# Designing a nanobody for a strand and loop of DNA polymerase III

How does a binder grip a surface made of exposed backbone, small hydrophobic patches and acidic side chains? That is the problem posed by a strand and the nearby N-terminal loop in this target, a sequence from the gamma and tau subunit of Burkholderiaceae DNA polymerase III. Every structure and binding outcome here comes from computation, not experiment.

The target: MPPLFTGEWPALAAQLPARGLAQQLAYQSELIEVAGRTLTVRVPLRQLADAATTDKLRQVLIEHFGGPVDLQVELGAVGTTAAAIAAEQAAQRQRAAEQAIADDPMMRTLIEEFGAQILPGTIRPVQ

The starting nanobody: QVQLVESGGGLVQAGGSLRLSCAASGRISPRGRMGWFRQAPGKEREFVAAIMLSSGVKYYADSVKGRFTISRDNAKNTVYLQMNSLKPEDTAVYYCAARSSSEGTQVDFGEPAYWGQGTQVTVSS

A model of the two together, with the target as the first chain:
Amino acid sequence: MPPLFTGEWPALAAQLPARGLAQQLAYQSELIEVAGRTLTVRVPLRQLADAATTDKLRQVLIEHFGGPVDLQVELGAVGTTAAAIAAEQAAQRQRAAEQAIADDPMMRTLIEEFGAQILPGTIRPVQ
Amino acid sequence: QVQLVESGGGLVQAGGSLRLSCAASGRISPRGRMGWFRQAPGKEREFVAAIMLSSGVKYYADSVKGRFTISRDNAKNTVYLQMNSLKPEDTAVYYCAARSSSEGTQVDFGEPAYWGQGTQVTVSS
């Protein structure tokens, strides 16, 4: 019986319809092992590894794969997770928005000729 | 080019253990994988275990779950298969296999790009 899942865990975790702590377990975990229909993931936070949270994510995975899934959760340092990827993408979008505003000819005119300032996290001139 | 050299096969009694090694000559892509297949007489070659070289994610066939452990030593460019609680059904030629890329989202363990020559494992009852 081949492994149930052989793709990228961060991508799968981002697609799952999990909510609350089960979503956090999926988002903050790293896949360690797949043996048949058993997935083992690692999380850095003990509160994500409890049985209730594990059972909720396991049920989401059962629905996703259309059959039995066993989910094992261990504690430990993690590498690339869905949460880390989402945070980097959000940071990149923020930097791009800030650069686009800084490069805006109207905004540059306001700054250069009228002394306007851009407050961090805003798009309007400062008083 | 990549060459794969297996070692560690032999004859062992049921319940015993063996450790297979596969040394790779040459570089396999960081997104590549190395693993093991086996073929018993008169049967199709079947997937046993694999490891993703960059992430370390391990994959096992259900038939060896809990008995076999795959591992790697990146410094030696070597992958190991620790086989415990061996059964007569594990008797086969074991092939090291590698794939240098995993384009797309699915890993195809049925058509590796590189194969070793195989090592015989015989488990007596």

Residues are numbered sequentially along each chain, without an antibody numbering scheme. Initially, binder Lys58 and Tyr60 pair their backbone with the target from Ile32 to Gly36, while binder Phe47, Tyr59, Val107 and Phe109 meet the loop. All substitutions are in the binder, and each mutant is compared with the baseline, the best design so far.

## CDR2 and its neighbours

Binder Gly56 grazes target Ile32, and Val57 rests on target Leu31. What happens with G56Y and V57N? The mutant underperforms badly in silico, and no reliable pose emerges. Tyrosine may crowd the strand, or asparagine may suit the leucine poorly; the pair cannot separate these explanations.

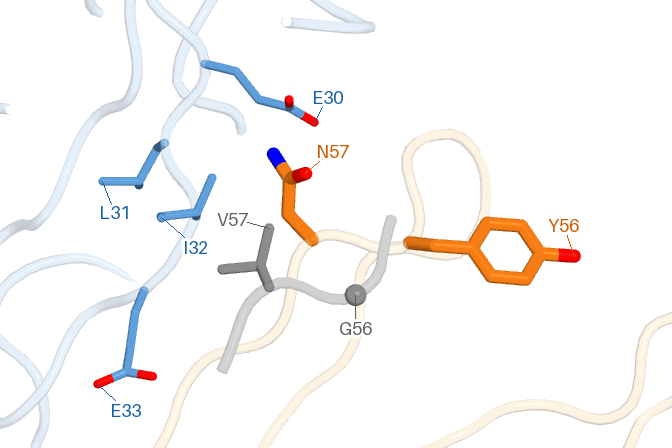
G56Y and V57N near target Glu30 to Glu33, with old side chains gray, new ones orange and target residues blue. The close-ups each come from a single predicted structure, whose polar contacts are dashed; only those that persist from model to model count as bonds in the text.

Binder Tyr59 lies against target Pro3, Thr6 and Val34, while Thr105 brushes target Glu8. How do Y59V and T105Q fare? They underperform by a wide margin in silico, leaving the pose uncertain. Valine probably cannot span the surface the ring covers, though Gln105 may contribute.

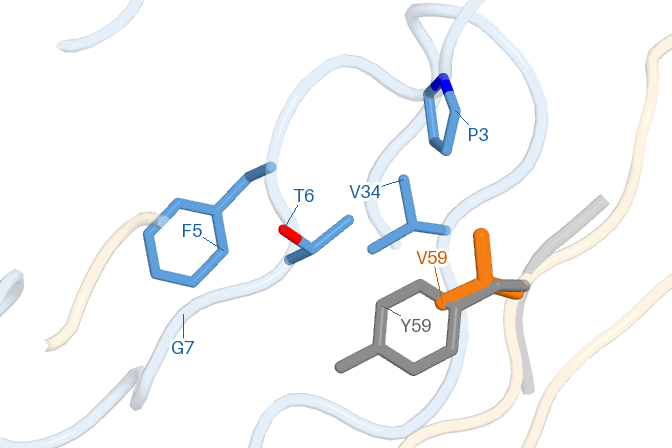
Y59V among target Pro3, Phe5, Thr6, Gly7 and Val34.

Binder Met52 has no lasting contact, and Lys58 forms backbone hydrogen bonds with target Ile32 and Val34. What do M52R and K58R bring? This mutant outperforms in silico and becomes the baseline. Arg52 forms a salt bridge with target Glu8 and hydrogen bonds to the backbone of target Thr6 and Gly7. Arg58 keeps the pairing and adds a salt bridge to target Glu33, while binder Arg33 now reaches the backbone of target Thr6. Matching long, positive side chains to glutamates plausibly helps, but neither substitution can take sole credit.

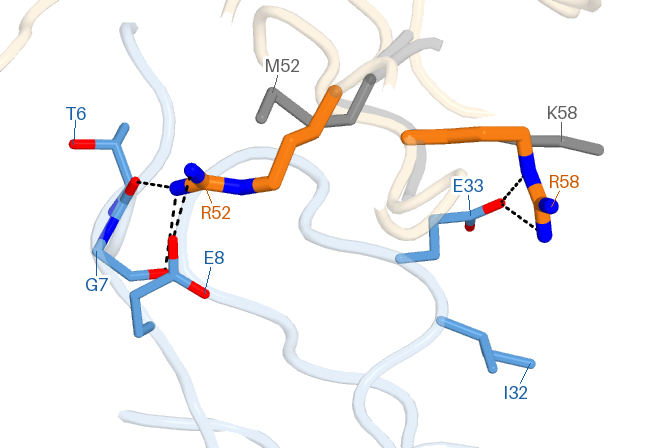
M52R and K58R with target Thr6, Gly7, Glu8, Ile32 and Glu33.

Does V57T alone, at the contact with target Leu31, make a difference? It performs on a par with the baseline in silico, so valine stays. Threonine keeps valine's branched shape and packing, touches target Ile32 and hydrogen bonds to the Leu31 backbone. The cost of stripping water from its hydroxyl may offset these additions.

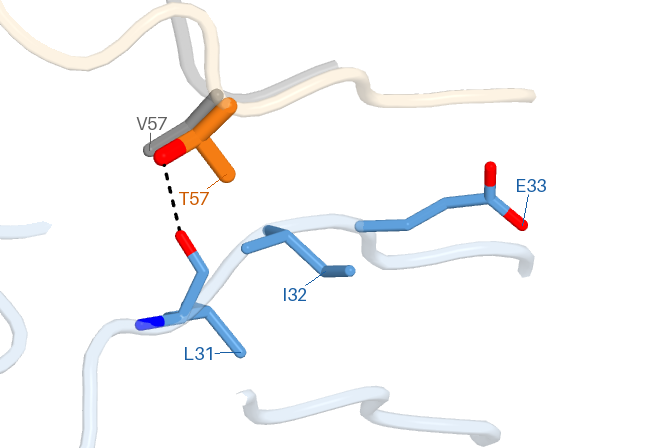
V57T beside target Leu31, Ile32 and Glu33.

Binder Arg58 bridges to target Glu33, and Phe109 sits against target Pro3 and Thr6. What follows from R58L with F109Y? The mutant underperforms heavily in silico, with no dependable pose. Leucine cannot form the salt bridge, although the added hydroxyl at 109 could also be responsible.

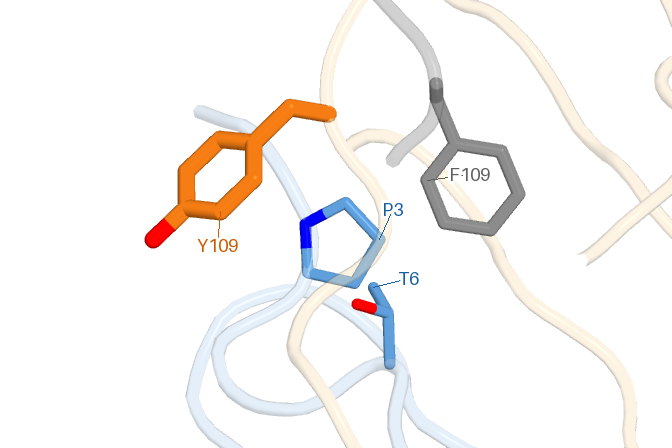
F109Y overlaid on the baseline pose, near target Pro3 and Thr6.

What about V57A and R58E, at the binder positions facing target Leu31 and Glu33? Again the mutant underperforms severely in silico and cannot be placed with confidence. Alanine offers less packing surface and glutamate would face a like charge, so both are plausible liabilities.

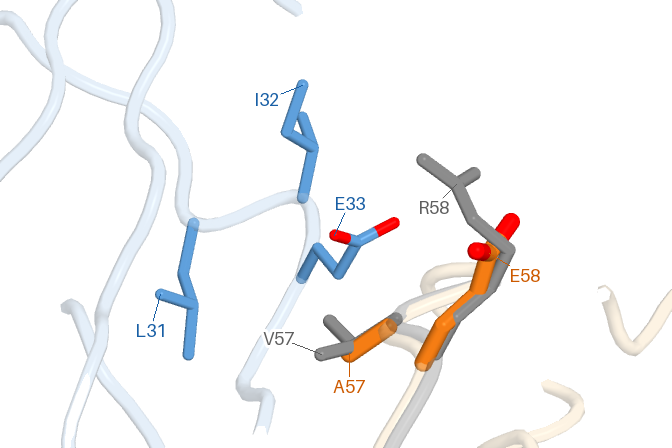
V57A and R58E overlaid on the baseline pose, with target Leu31, Ile32 and Glu33.

Binder Ser54 makes no steady contact, while Val57 still leans on target Leu31. How does S54G combine with V57T? The pair outperforms in silico, and both substitutions enter the baseline. Thr57 repeats its earlier contacts, and Gly54 makes no stable ones. Since V57T alone is neutral, glycine seems to matter, by itself or with threonine, perhaps by easing the CDR2 turn.

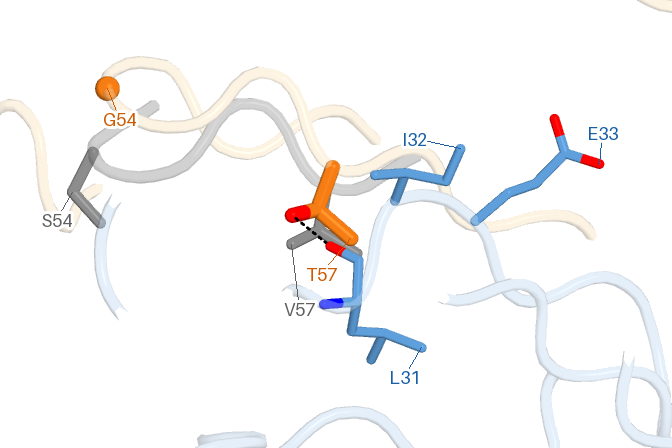
S54G and V57T, with target Leu31, Ile32 and Glu33.

## Along the target's strand and loop

Binder Asp108 skims target Thr6. What if D108N accompanies R58L, at the salt bridge to target Glu33? The mutant falls far short, underperforming in silico without a settled pose. Leu58 recurs with a different partner, which points toward the lost arginine without clearing Asn108.

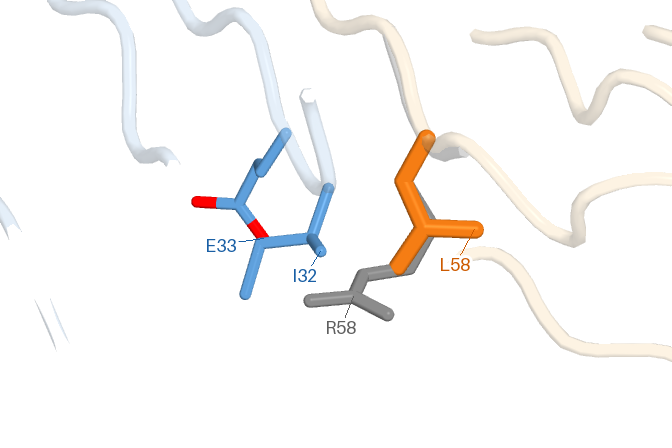
R58L overlaid on the baseline pose, beside target Ile32 and Glu33.

Binder Ser55 lightly touches target Glu30, and Tyr59 covers target Pro3, Thr6 and Val34. Where do S55K and Y59P lead? The mutant underperforms greatly in silico, and its placement is unresolved. Lysine might complement the glutamate, but proline removes the aromatic ring and could distort the paired backbone on either side.

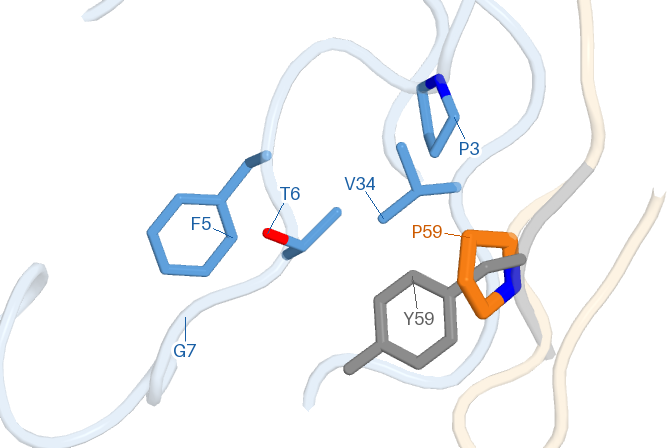
Y59P overlaid on the baseline pose, among target Pro3, Phe5, Thr6, Gly7 and Val34.

How does G56S, at the glancing contact with target Ile32, fare alongside R58L opposite target Glu33? This combination also underperforms sharply in silico, yielding no trustworthy pose. Losing the positive charge is the common thread among the Leu58 mutants, so serine's own effect remains unknown.

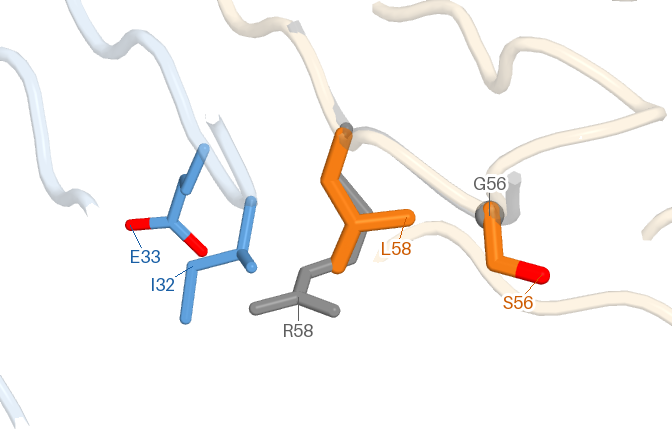
G56S and R58L overlaid on the baseline pose, with target Ile32 and Glu33.

What does Y59H alone do to the binder's contact with target Pro3, Thr6 and Val34? It underperforms by a large margin in silico. Yet histidine touches all three and adds a hydrogen bond to the backbone of target Phe5. Its smaller, more polar ring may fill this largely hydrophobic patch less well.

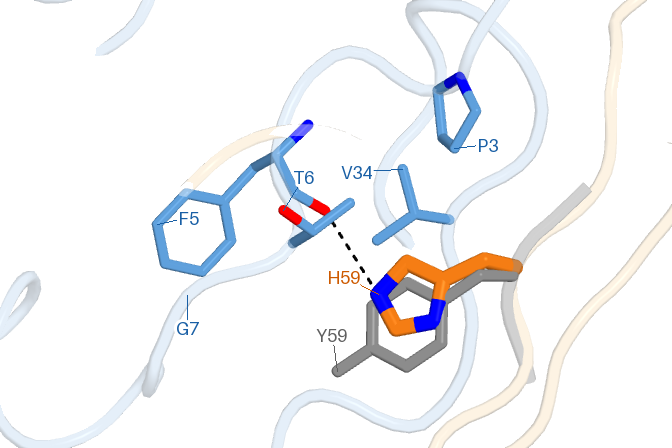
Y59H among target Pro3, Phe5, Thr6, Gly7 and Val34.

Binder Ser55 is near target Glu30, while Thr57 hydrogen bonds to target Leu31 and packs against it and Ile32. What comes of S55D with T57S? The mutant underperforms steeply in silico. Asp55 puts negative charge near Glu30, and Ser57 retains only the Ile32 contact; either could hurt. New contacts from binder Arg33, Tyr59 and Gly104 to the target's loop evidently do not compensate.

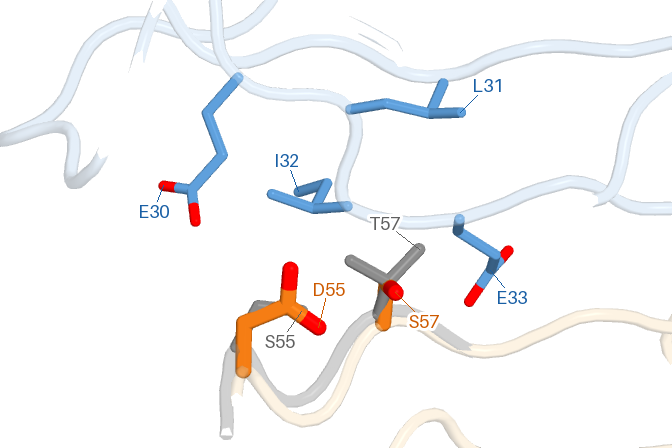
S55D and T57S beside target Glu30, Leu31, Ile32 and Glu33.

## CDR3

Binder Asp108 only just reaches target Thr6. What is the effect of D108H? In silico, it underperforms dramatically. The pose shifts, His108 finds no steady partner, and binder Phe109 loses target Thr6. Aspartate may help shape CDR3, a role that its slight contact would not reveal.

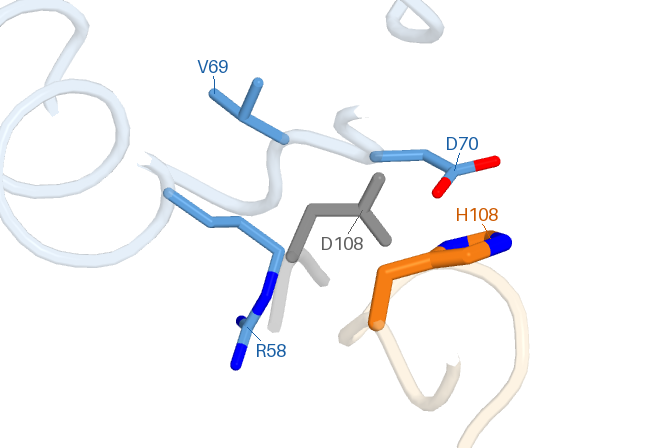
D108H with the earlier binder overlaid on the mutant's pose, near the target's Arg58, Val69 and Asp70.

Binder Gln106 rests on target Gly7, and Ala113 has no regular contact. How do Q106F and A113D perform? Together they outperform in silico and are carried forward. Phe106 merely grazes target Thr6, and Asp113 gains no steady partner. Binder Val107 picks up target Pro2 and Pro3, while Phe109 loses target Thr6. CDR3 may settle more favorably, but the contacts do not show which substitution helps.

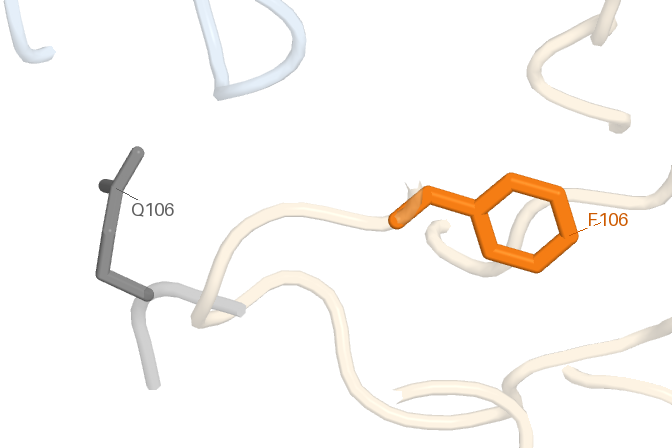
Q106F with the earlier binder overlaid on the mutant's pose, and no target residue close enough to draw.

## The paired strand

Binder Arg58 pairs with the backbone of target Ile32 and Val34 and bridges to target Glu33. What does R58D do by itself? It underperforms drastically in silico, with no credible pose. Aspartate would replace attraction with repulsion, and this single substitution supports the charge preference suggested by the leucine and glutamate mutants.

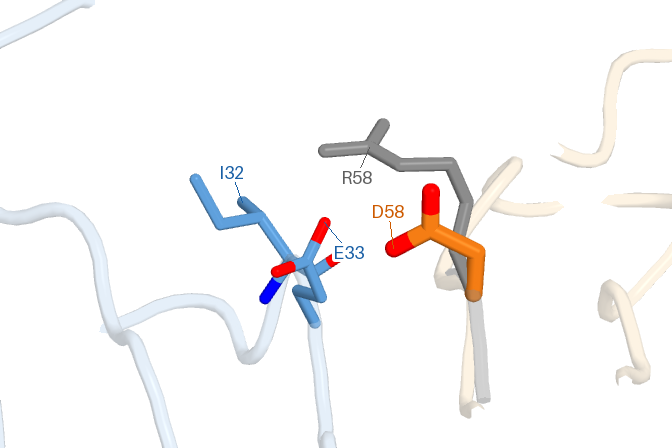
R58D overlaid on the baseline pose, beside target Ile32 and Glu33.

Binder Tyr59 now contacts target Pro3, Phe5, Thr6 and Val34. What about Y59W? The mutant outperforms in silico and replaces the baseline. Trp59 packs against Pro3, Thr6 and Val34 and hydrogen bonds to the Phe5 backbone, although binder Arg52 loses its bond to target Thr6 and binder Asp62 stops packing on target Met1. Histidine also bonds to Phe5, so tryptophan's broader hydrophobic ring is the likelier advantage.

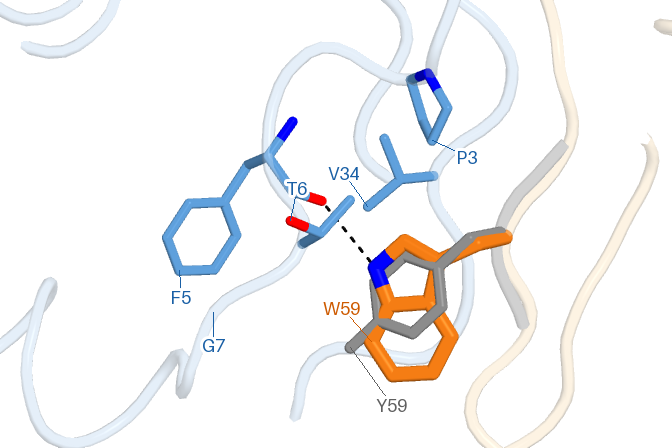
Y59W among target Pro3, Phe5, Thr6, Gly7 and Val34.

## What this target wants

The best design carries M52R, S54G, V57T, K58R, Y59W, Q106F and A113D. It far outperforms the starting nanobody in silico, with a confidently predicted interface.

Its sequence: QVQLVESGGGLVQAGGSLRLSCAASGRISPRGRMGWFRQAPGKEREFVAAIRLGSGTRWYADSVKGRFTISRDNAKNTVYLQMNSLKPEDTAVYYCAARSSSEGTFVDFGEPDYWGQGTQVTVSS

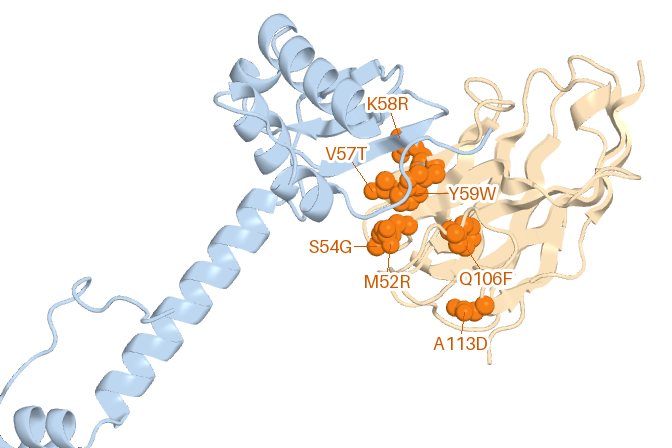
The final complex, with the target pale blue, the binder pale orange and substituted side chains as orange spheres.

The predictions favor backbone pairing from binder Arg58 and Tyr60 to target Ile32, Val34 and Gly36, with a large aromatic, preferably tryptophan, at 59 covering target Pro3, Thr6 and Val34. They favor arginines at binder positions 52 and 58, facing target Glu8 and Glu33, and a branched threonine or valine at 57 against target Leu31. Gly54 helps alongside Thr57, as do Phe106 and Asp113 together. Binder Arg33, Phe47, Asp62, Lys65 and Val107 supply further modelled contacts, though none is varied here.

The clearest substitutions to avoid are aspartate at 58 and histidine at 59 or 108. Paired substitutions also caution, less decisively, against leucine or glutamate at 58, valine or proline at 59, smaller or unbranched polar residues at 57, replacing Gly56, and negative charge at 55 beside target Glu30.